Researcher: The target is UPF0212 protein MMP1509 from Methanococcus maripaludis: MGNYHVTLQASYIAKNVEDVEDAIGVAISQIGKLLNKGSLDYVDIDVGLTICPKCGEPIDCVLVVAKTAIVGILLSMKVFNAESPEHAVRIAKSSIGRALKDIPLEDVDVVEI

The starting antibody Fv, numbered sequentially along each chain, is: VH: QVQLQESGPGLVKPSETLSLTCTVSGFSISGQWWHWVRQAPGKGLEWLGVIGADGYTYYNTPFTSRLTISVDTSKNQFSLKLSSVTAADTAVYYCARNTNNGLGHWGQGTLVTVSS VL: EIVLTQSPDFQSVTPKEKVTITCRASQSVSYNLHWYQQKPDQSPKLLIKHALILESGIPSRFSGSGSGTDFTLTINSLEAEDAATYYCQQTYNDPRTFGQGTKLEIK

Folding the sequences together gives this model.
Amino acid sequence: MGNYHVTLQASYIAKNVEDVEDAIGVAISQIGKLLNKGSLDYVDIDVGLTICPKCGEPIDCVLVVAKTAIVGILLSMKVFNAESPEHAVRIAKSSIGRALKDIPLEDVDVVEI
Amino acid sequence: QVQLQESGPGLVKPSETLSLTCTVSGFSISGQWWHWVRQAPGKGLEWLGVIGADGYTYYNTPFTSRLTISVDTSKNQFSLKLSSVTAADTAVYYCARNTNNGLGHWGQGTLVTVSS
Amino acid sequence: EIVLTQSPDFQSVTPKEKVTITCRASQSVSYNLHWYQQKPDQSPKLLIKHALILESGIPSRFSGSGSGTDFTLTINSLEAEDAATYYCQQTYNDPRTFGQGTKLEIK
């Protein structure tokens, strides 16, 4: 049994957005609303990073094209008394995935705490 | 709605232990993250630490040797103990609840004075 | 530890004017910067989450902008009730830290 900090990444599609800030604001606001409706207001929300293909430096995981954006959002929670890191990831995916429904999730990181 | 209320002695002698309790009403403490923040008179906000209902804690660096945060789920309360206090620990102490990174709910605050 | 530096420390302002408060982080905090208002003898109140998002119940004259290291809180038409001290907070890394505060007074 152990305690884990689990980070997942959600892929959010924002429509009718004007720029990067607008896309990020929409994504965070809508995901936060879903989490709160699912009683997951303890889940922390961050903007994800991706690697710039030109310079190799981290950049915000946001692409805006023709007022539609894909936004990578990091969702993290602490999972307690899990049997393994893999079990902690399953708990986090089940909990967050239920609230987010059709929004895709993948695990990014798990660290024992 | 969620209400948080700090309680404890308003006066503590130097070198002794400051002890405070936050009582949460209108909401279960379980599954949530509970913070302590303090503010010295005329000064800014200082984050002290956090506890989850399962007992996981993280303390701000200057306090790691002196601070203990604990939770009592049966009483729907969480508590702060700060040992070996000095006049520099005189402050208003707030308990607060995390809501997706931000501190959305705060107690009223309680002044604790460290004085002989 | 991430240090947040606010500017100005103090500002005396006329009602109906636009007010801008800045917060600069010692390293990038992405969008994990939040703004609080604290009136005299009151608890802090969350205004803006994630640099950009107005908390429910907060007047629309408040707005936030920025990312990374440079952030701005704007009050577009100051009201007398906005006289308060304003704090930024980062939650990108633990320990979470606050800026030193910006006090606004009404002329």
């Amino acid at each position: 049994m152990g305690n884990y900090h689990v980070t997942l990444q959600a892929s959010y599609i924002a429509k009718n957005v004007e720029d990067v800030e607008d896309a990020i604001g929409v994504a965070i606001s809508q995901i936060g609303k879903l989490l709160n409706k699912g009683s997951l207001d303890y889940v922390d929300i961050d903007v994800g990073l991706t690697i710039c293909p030109k310079c190799g430096e981290p950049i915000d995981c946001v692409l805006v094209v023709a007022k539609t954006a894909i936004v990578g959002i990091l969702l993290s929670m602490k999972v307690f008394n899990a049997e393994s890191p893999e079990h902690a990831v399953r708990i986090a995916k089940s909990s967050i995935g239920r609230a987010l429904k059709d929004i895709p999730l993948e695990d990014v990181d798990v660290v024992e705490i | 709605q969620v209400q948080l209320q700090e309680s404890g002695p308003g006066l503590v002698k130097p070198s002794e232990t400051l002890s405070l309790t936050c009582t949460v009403s209108g909401f279960s403490i379980s599954g949530q993250w509970w913070h302590w923040v303090r503010q010295a008179p005329g000064k800014g906000l200082e984050w002290l630490g956090v506890i989850g209902a399962d007992g996981y804690t993280y303390y701000n660096t200057p306090f790691t040797s002196r601070l203990t945060i604990s939770v009592d789920t049966s009483k729907n309360q969480f508590s702060l103990k700060l040992s070996s206090v000095t006049a520099a620990d005189t402050a208003v102490y707030y308990c607060a609840r995390n809501t997706n990174n931000g501190l959305g709910h705060w107690g009223q605050g309680t002044l604790v004075t460290v004085s002989s | 530890e991430i240090v947040l530096t606010q500017s100005p420390d103090f500002q005396s302002v006329t009602p109906k004017e636009k007010v801008t408060i800045t917060c600069r982080a010692s390293q990038s905090v992405s969008y994990n910067l939040h703004w609080y208002q604290q009136k005299p003898d009151q608890s802090p109140k969350l205004l803006i989450k994630h640099a950009l998002i107005l908390e429910s119940g907060i007047p629309s004259r408040f707005s936030g902008s920025g990312s990374g290291t440079d952030f701005t809180l704007t009050i577009n038409s100051l009201e007398a009730e906005d006289a308060a001290t304003y704090y930024c907070q980062q939650t990108y890394n633990d320990p979470r830290t606050f800026g030193q505060g910006t006090k606004l007074e009404i002329k």

Modeller: Every structure and binding outcome here comes from computation rather than experiment.

Researcher: Say we put VH W33L into the binder, where the tryptophan rests against target Y42, K78 and F80. Gain, loss, or no real change?

Modeller: No real change is predicted, so the starting design remains our reference. Leucine keeps only target Y42, while VL D94 gains a salt bridge to target K78, which may offset the lost ring.

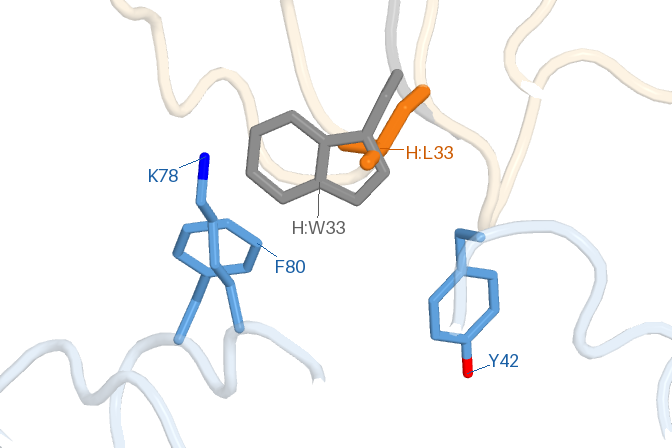
VH W33L beside target Y42, K78 and F80, with the old side chain gray, the new one orange and target residues blue. Only one of the repeated predictions is pictured each time, with dashes for its possible hydrogen bonds; some don't hold up in repeat predictions, and the text doesn't count them.

Researcher: VH D54 lies against target F80. Would ordering D54T give me a better binder?

Modeller: No, a worse one, by prediction. Threonine only grazes target F80, and VH N100 loses hydrogen bonds to the target backbone. Removing the charge or adding a branch may shift the fit.

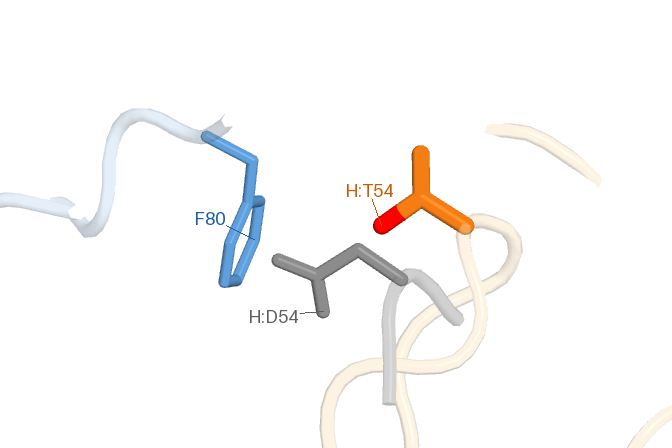
VH D54T beside target F80.

Researcher: VH Q32 brushes target D41 and Y42, and VH W33 meets target Y42, K78 and F80. Would a Q32H+W33Y candidate lose grip?

Modeller: No, its predicted grip tightens, and it becomes the reference. Histidine hydrogen-bonds to target D41, while tyrosine keeps target Y42 and K78. The added bond may help, but neither replacement can take the credit alone.

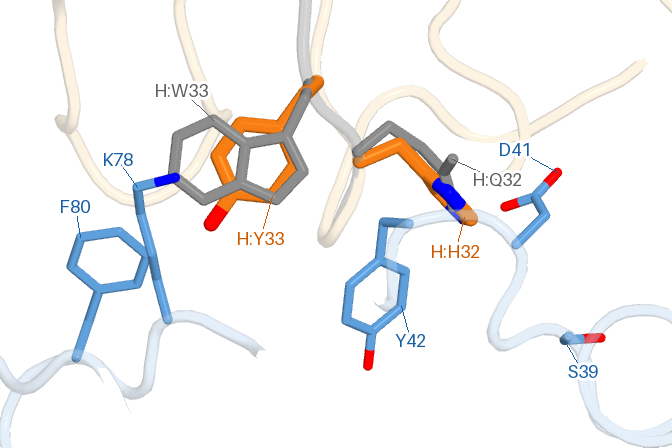
VH Q32H+W33Y with target S39, D41, Y42, K78 and F80.

Researcher: Say we make VH D54L+T99N. The aspartate touches target F80, and the threonine skims target N36 and D41. Gain, loss, or neither?

Modeller: A large predicted loss. Leucine still meets target F80 and asparagine bonds to target D41, but VL S30 and Y31 lose their hydrogen bonds to target D46 and D60. Removing the acid may contribute, though the two effects cannot be separated.

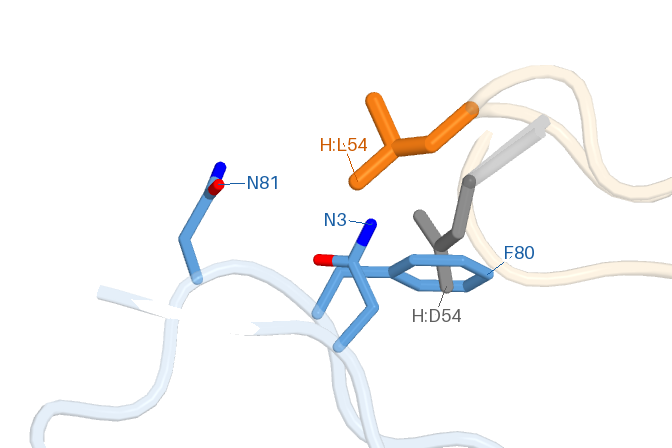
VH D54L near target N3, F80 and N81, with the old binder laid onto the new pose.

Researcher: VH Y56 leans on target K78 and F80. Would Y56M be a better binder?

Modeller: No, an equivalent one in the model, so tyrosine stays. Methionine keeps target F80, while VH Y33 and Y58 form hydrogen bonds to target K78, perhaps covering for the missing ring.

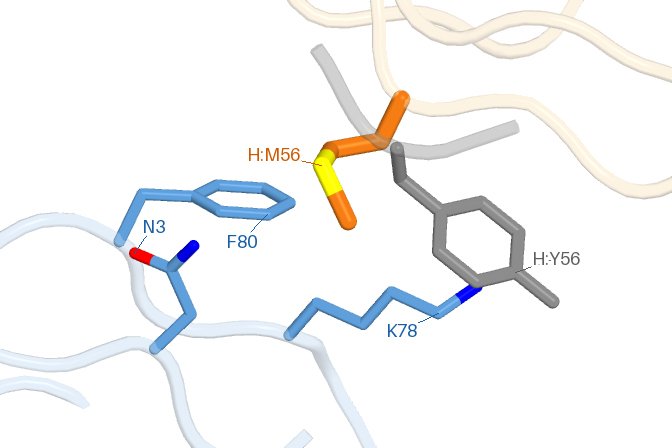
VH Y56M with target N3, K78 and F80.

Researcher: VL Y31 sits against target I24, V47 and D60, hydrogen-bonding to the last, and VL N32 bonds to target D46. Would Y31F+N32S lose grip?

Modeller: Yes, its grip is expected to loosen. Serine preserves the bond to target D46, and phenylalanine keeps target I24 and V47 but loses D60. The missing hydroxyl is a plausible cause, although this pair does not isolate it.

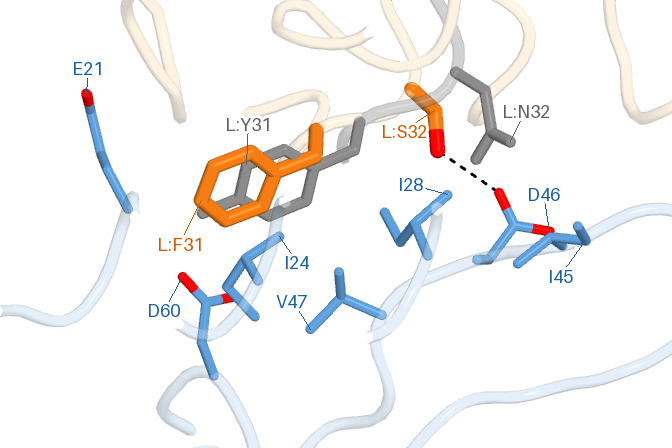
VL Y31F+N32S with target I24, D46, V47 and D60.

Researcher: Say we try VH D54T on the current reference, where the aspartate still meets target F80. Gain, loss, or no real change?

Modeller: A predicted loss again. This time threonine keeps its contact with target F80, so touching that ring seems insufficient. The VL G66 backbone also loses its bond to target E21.

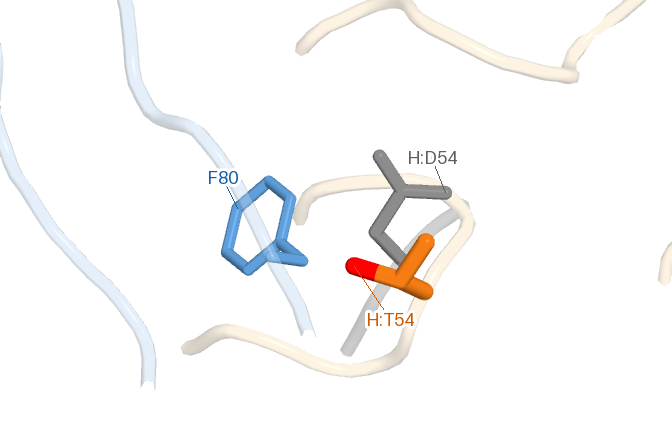
VH D54T next to target F80.

Researcher: Would VH D54E, at that same contact with target F80, give me a better binder?

Modeller: Yes, a better binder is predicted, and it becomes the reference. Glutamate also rests on target F80, so the contacts do not explain the gain. Possibly the longer side chain places a useful negative charge more favorably.

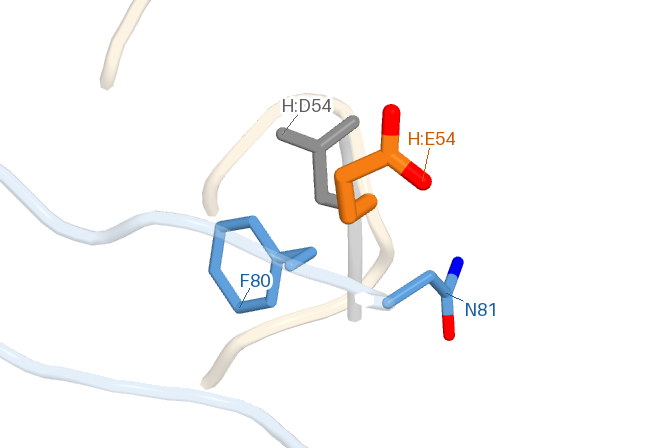
VH D54E with target F80 and N81.

Researcher: VH N100 bonds to the backbone of target L40, D41 and V43 and touches target I45, while VL N32 bonds to target D46. Would VH N100E + VL N32Y lose grip?

Modeller: Yes, its predicted grip loosens sharply, and no reliable binding arrangement emerges. Glutamate might be repelled by target D41, or tyrosine might crowd target D46, but both are conjecture.

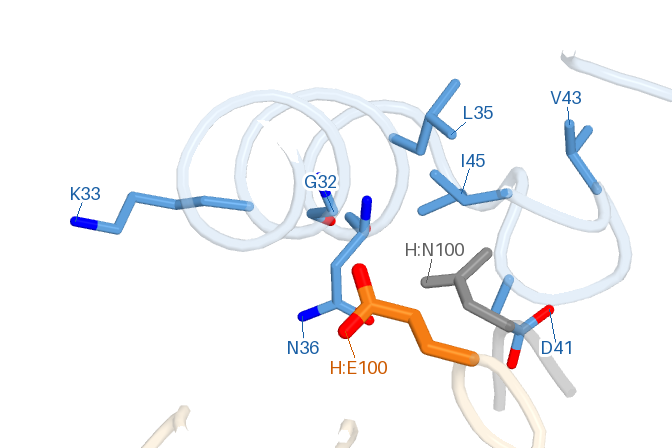
VH N100E with target L35, N36, D41, V43 and I45.

Researcher: Say we introduce VL L52R, where leucine covers target E21, I24 and G25. Gain, loss, or neither?

Modeller: No real change in the prediction, so leucine stays. Arginine lies along target E21 and bonds to its backbone without forming a salt bridge. Contacts elsewhere come and go, including loss of the VL Y31 bond to target D60, and may roughly cancel.

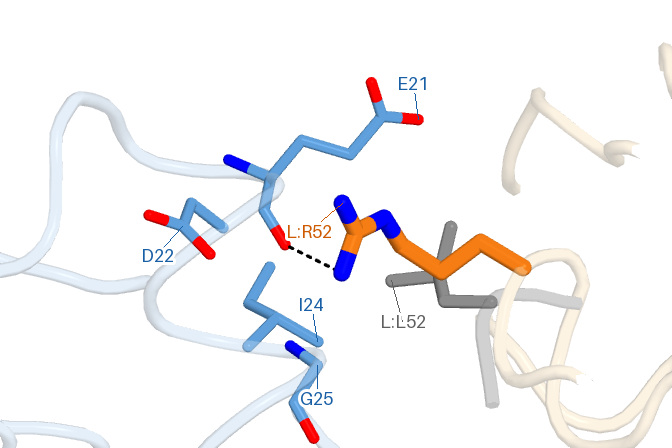
VL L52R with target E21, D22, I24 and G25.

Researcher: VH N101 touches target D44 and bonds to the backbone of target I45. Would ordering N101S improve the binder?

Modeller: No, it is modelled as equivalent, and the reference stands. Serine makes no lasting target contact, which suggests the asparagine's contacts contribute little.

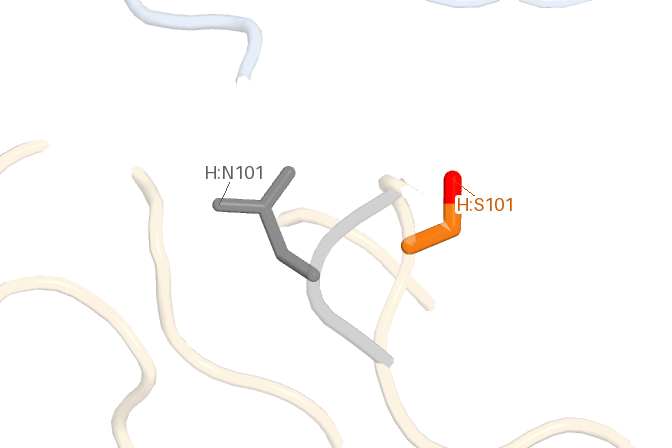
VH N101S, with the old binder laid onto the new pose and no target residue near enough to draw.

Researcher: VH E54 meets target F80, and VH N101 meets target D44 and I45. Would E54S+N101S lose grip?

Modeller: Yes, its computed grip loosens greatly. VH S54 still touches target F80, and VH S101 bonds to target D44, but VL L52 and G66 let go of target E21. Since N101S alone is tolerated, suspicion falls on losing the acid at VH 54.

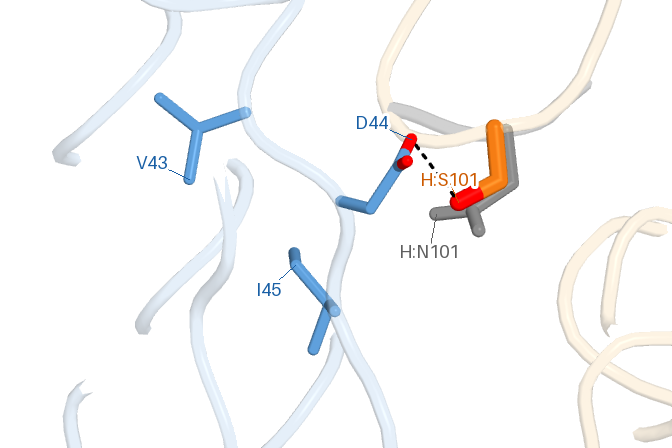
VH N101S with target V43, D44 and I45.

Researcher: Say we make VL Y31F alone, where tyrosine contacts target I24 and V47 and bonds to target D60. Gain, loss, or no real change?

Modeller: A large predicted loss. The ring keeps both hydrophobic partners but no longer engages target D60. Only the hydroxyl is removed, so its reach toward that carboxylate probably matters.

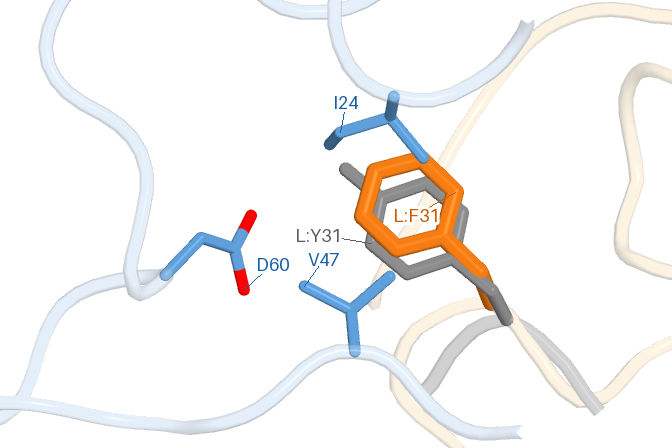
VL Y31F with target I24, V47 and D60.

Researcher: Would VL Y31K, replacing that same tyrosine against target I24, V47 and D60, give me a better binder?

Modeller: No, a far worse one is predicted, with a placement too uncertain to read contacts from. Lysine could in principle pair with an acid, but presumably cannot replace a flat ring against hydrophobic side chains.

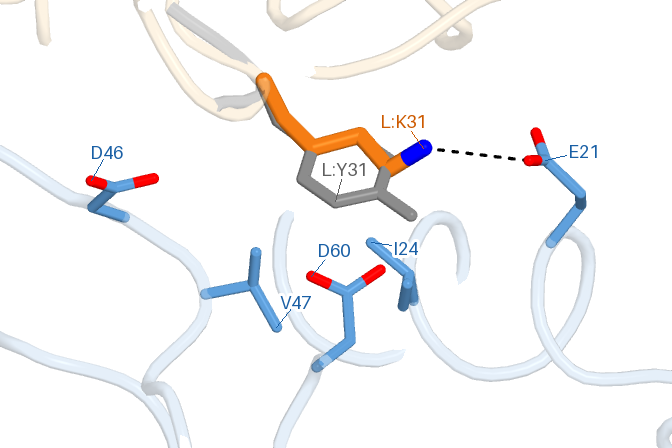
VL Y31K with target E21, I24, D46, V47 and D60.

Researcher: VH N98 makes only glancing contact with target D41, Y42 and D44. Would an N98R candidate lose grip?

Modeller: No, its modelled grip stays about the same, and it is not carried forward. Arginine forms a salt bridge with target D44 but also approaches the positive target K78, so repulsion may cancel the attraction.

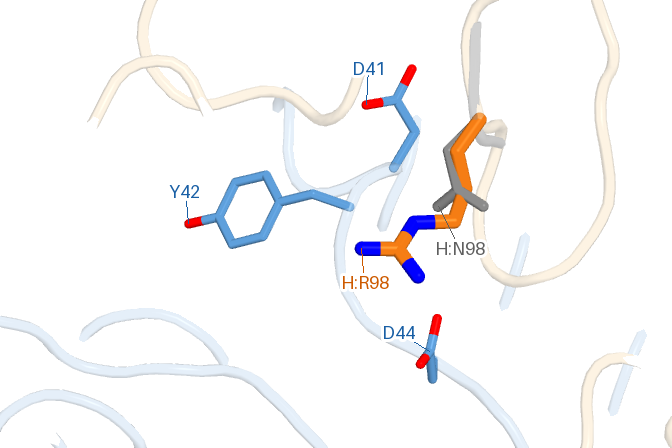
VH N98R with target D41, Y42 and D44.

Researcher: Say we introduce VL H50M. The histidine touches target I28 and I45 and bonds to the latter's backbone. Gain, loss, or neither?

Modeller: A predicted loss. Methionine holds only target I28, while VL L52 slips off target I24 and VH Y56 off target F80. The compact polar ring may seat the binder better than a flexible chain does.

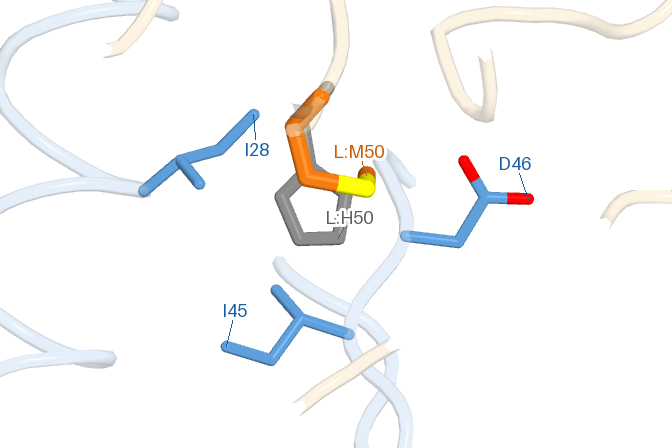
VL H50M with target I28, I45 and D46.

Researcher: VH T99 scarcely reaches target N36 and D41. Would ordering T99E give me a better binder?

Modeller: Yes, a better one by prediction, and it becomes the reference. Glutamate itself only brushes target D41. VH N101 now bonds to target D44, while it and VL H50 lose their bonds to the backbone of target I45, so those appear dispensable. The contacts offer no clear reason for the gain.

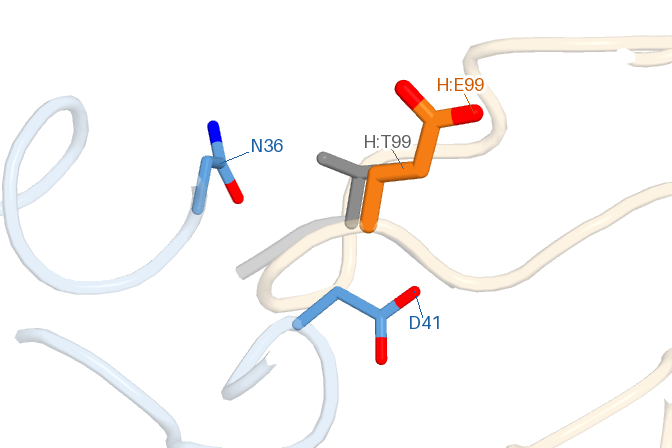
VH T99E with target N36 and D41.

Researcher: VH N100 bonds to the backbone of target L40, D41 and V43 and rests against target D41 and I45. Would N100F lose grip?

Modeller: No, its predicted grip tightens, making it the reference. Phenylalanine nestles among target G32, L35, N36, L40, D41 and I45, and the backbone-to-backbone bond with target D41 survives. Filling this partly hydrophobic site more fully probably outweighs the lost side-chain hydrogen bonds.

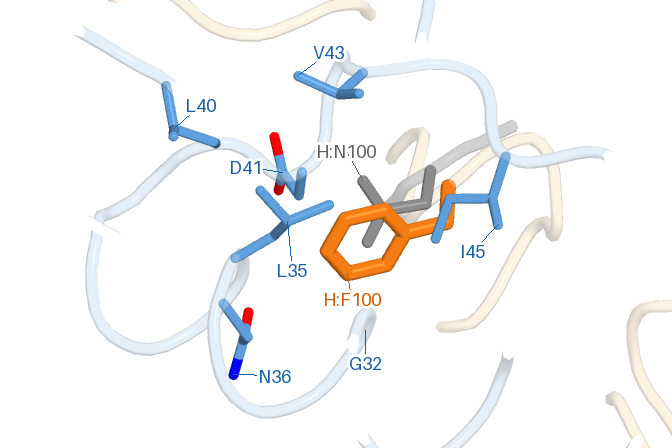
VH N100F with target G32, L35, N36, L40, D41 and I45.

Researcher: Say we make VH F100Q + VL I53V. The phenylalanine fills that site, and the isoleucine covers target G25, I28 and S29. Gain, loss, or no real change?

Modeller: No real change is predicted, so the reference stands. Valine keeps the isoleucine's partners. Glutamine bonds to target N36 and the backbone of target L40 and D41, and still touches target I45. Its longer polar reach may substitute for the ring's packing, though it is not tested alone.

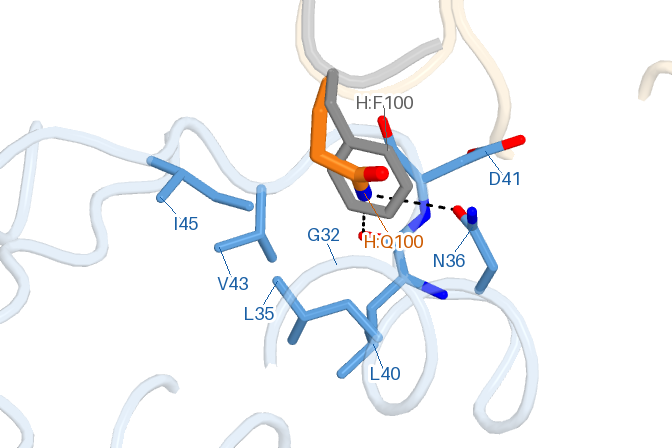
VH F100Q with target G32, L35, N36, L40, D41 and I45.

Researcher: Which candidate is best overall?

Modeller: The one carrying VH Q32H+W33Y+D54E+T99E+N100F, with VL unchanged. Its interface is confidently modelled, and it is predicted to bind far better than the start: VH: QVQLQESGPGLVKPSETLSLTCTVSGFSISGHYWHWVRQAPGKGLEWLGVIGAEGYTYYNTPFTSRLTISVDTSKNQFSLKLSSVTAADTAVYYCARNEFNGLGHWGQGTLVTVSS VL: EIVLTQSPDFQSVTPKEKVTITCRASQSVSYNLHWYQQKPDQSPKLLIKHALILESGIPSRFSGSGSGTDFTLTINSLEAEDAATYYCQQTYNDPRTFGQGTKLEIK

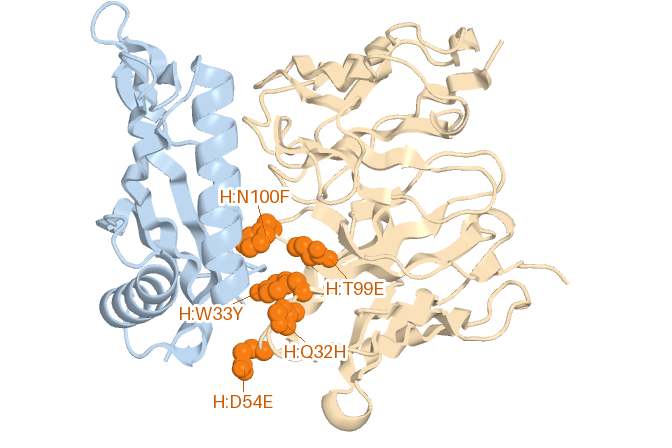
The whole final complex, with the target pale blue, the binder pale orange and side chains that differ from the start as orange spheres.

Researcher: What does this target want from a binder?

Modeller: The predictions favor hydrogen-bond donors facing its acids, with rings against the hydrophobic patches beside them. VL 31 wants tyrosine, which offers a ring to target I24 and V47 and a hydroxyl to target D60. Target D41 is held by VH H32, a salt bridge from VH R97 and the backbone of VH 100. That last position prefers a sizeable neutral side chain: phenylalanine, or perhaps glutamine.

VH 54, by target F80, favors an acid, with glutamate ahead of aspartate, and VH 99 favors glutamate over threonine, though contacts explain neither preference. VL H50, L52 and I53 cover the target helix from E21 to S29, with histidine preferred to methionine at VL 50. VH 33, 56, 98 and 101 and VL 52 tolerate some change.

The predictions argue against removing the acid at VH 54, stripping the hydroxyl or ring from VL Y31, or combining glutamate at VH 100 with tyrosine at VL 32. Adding arginine near the target's acids brings no expected benefit at either VH 98 or VL 52.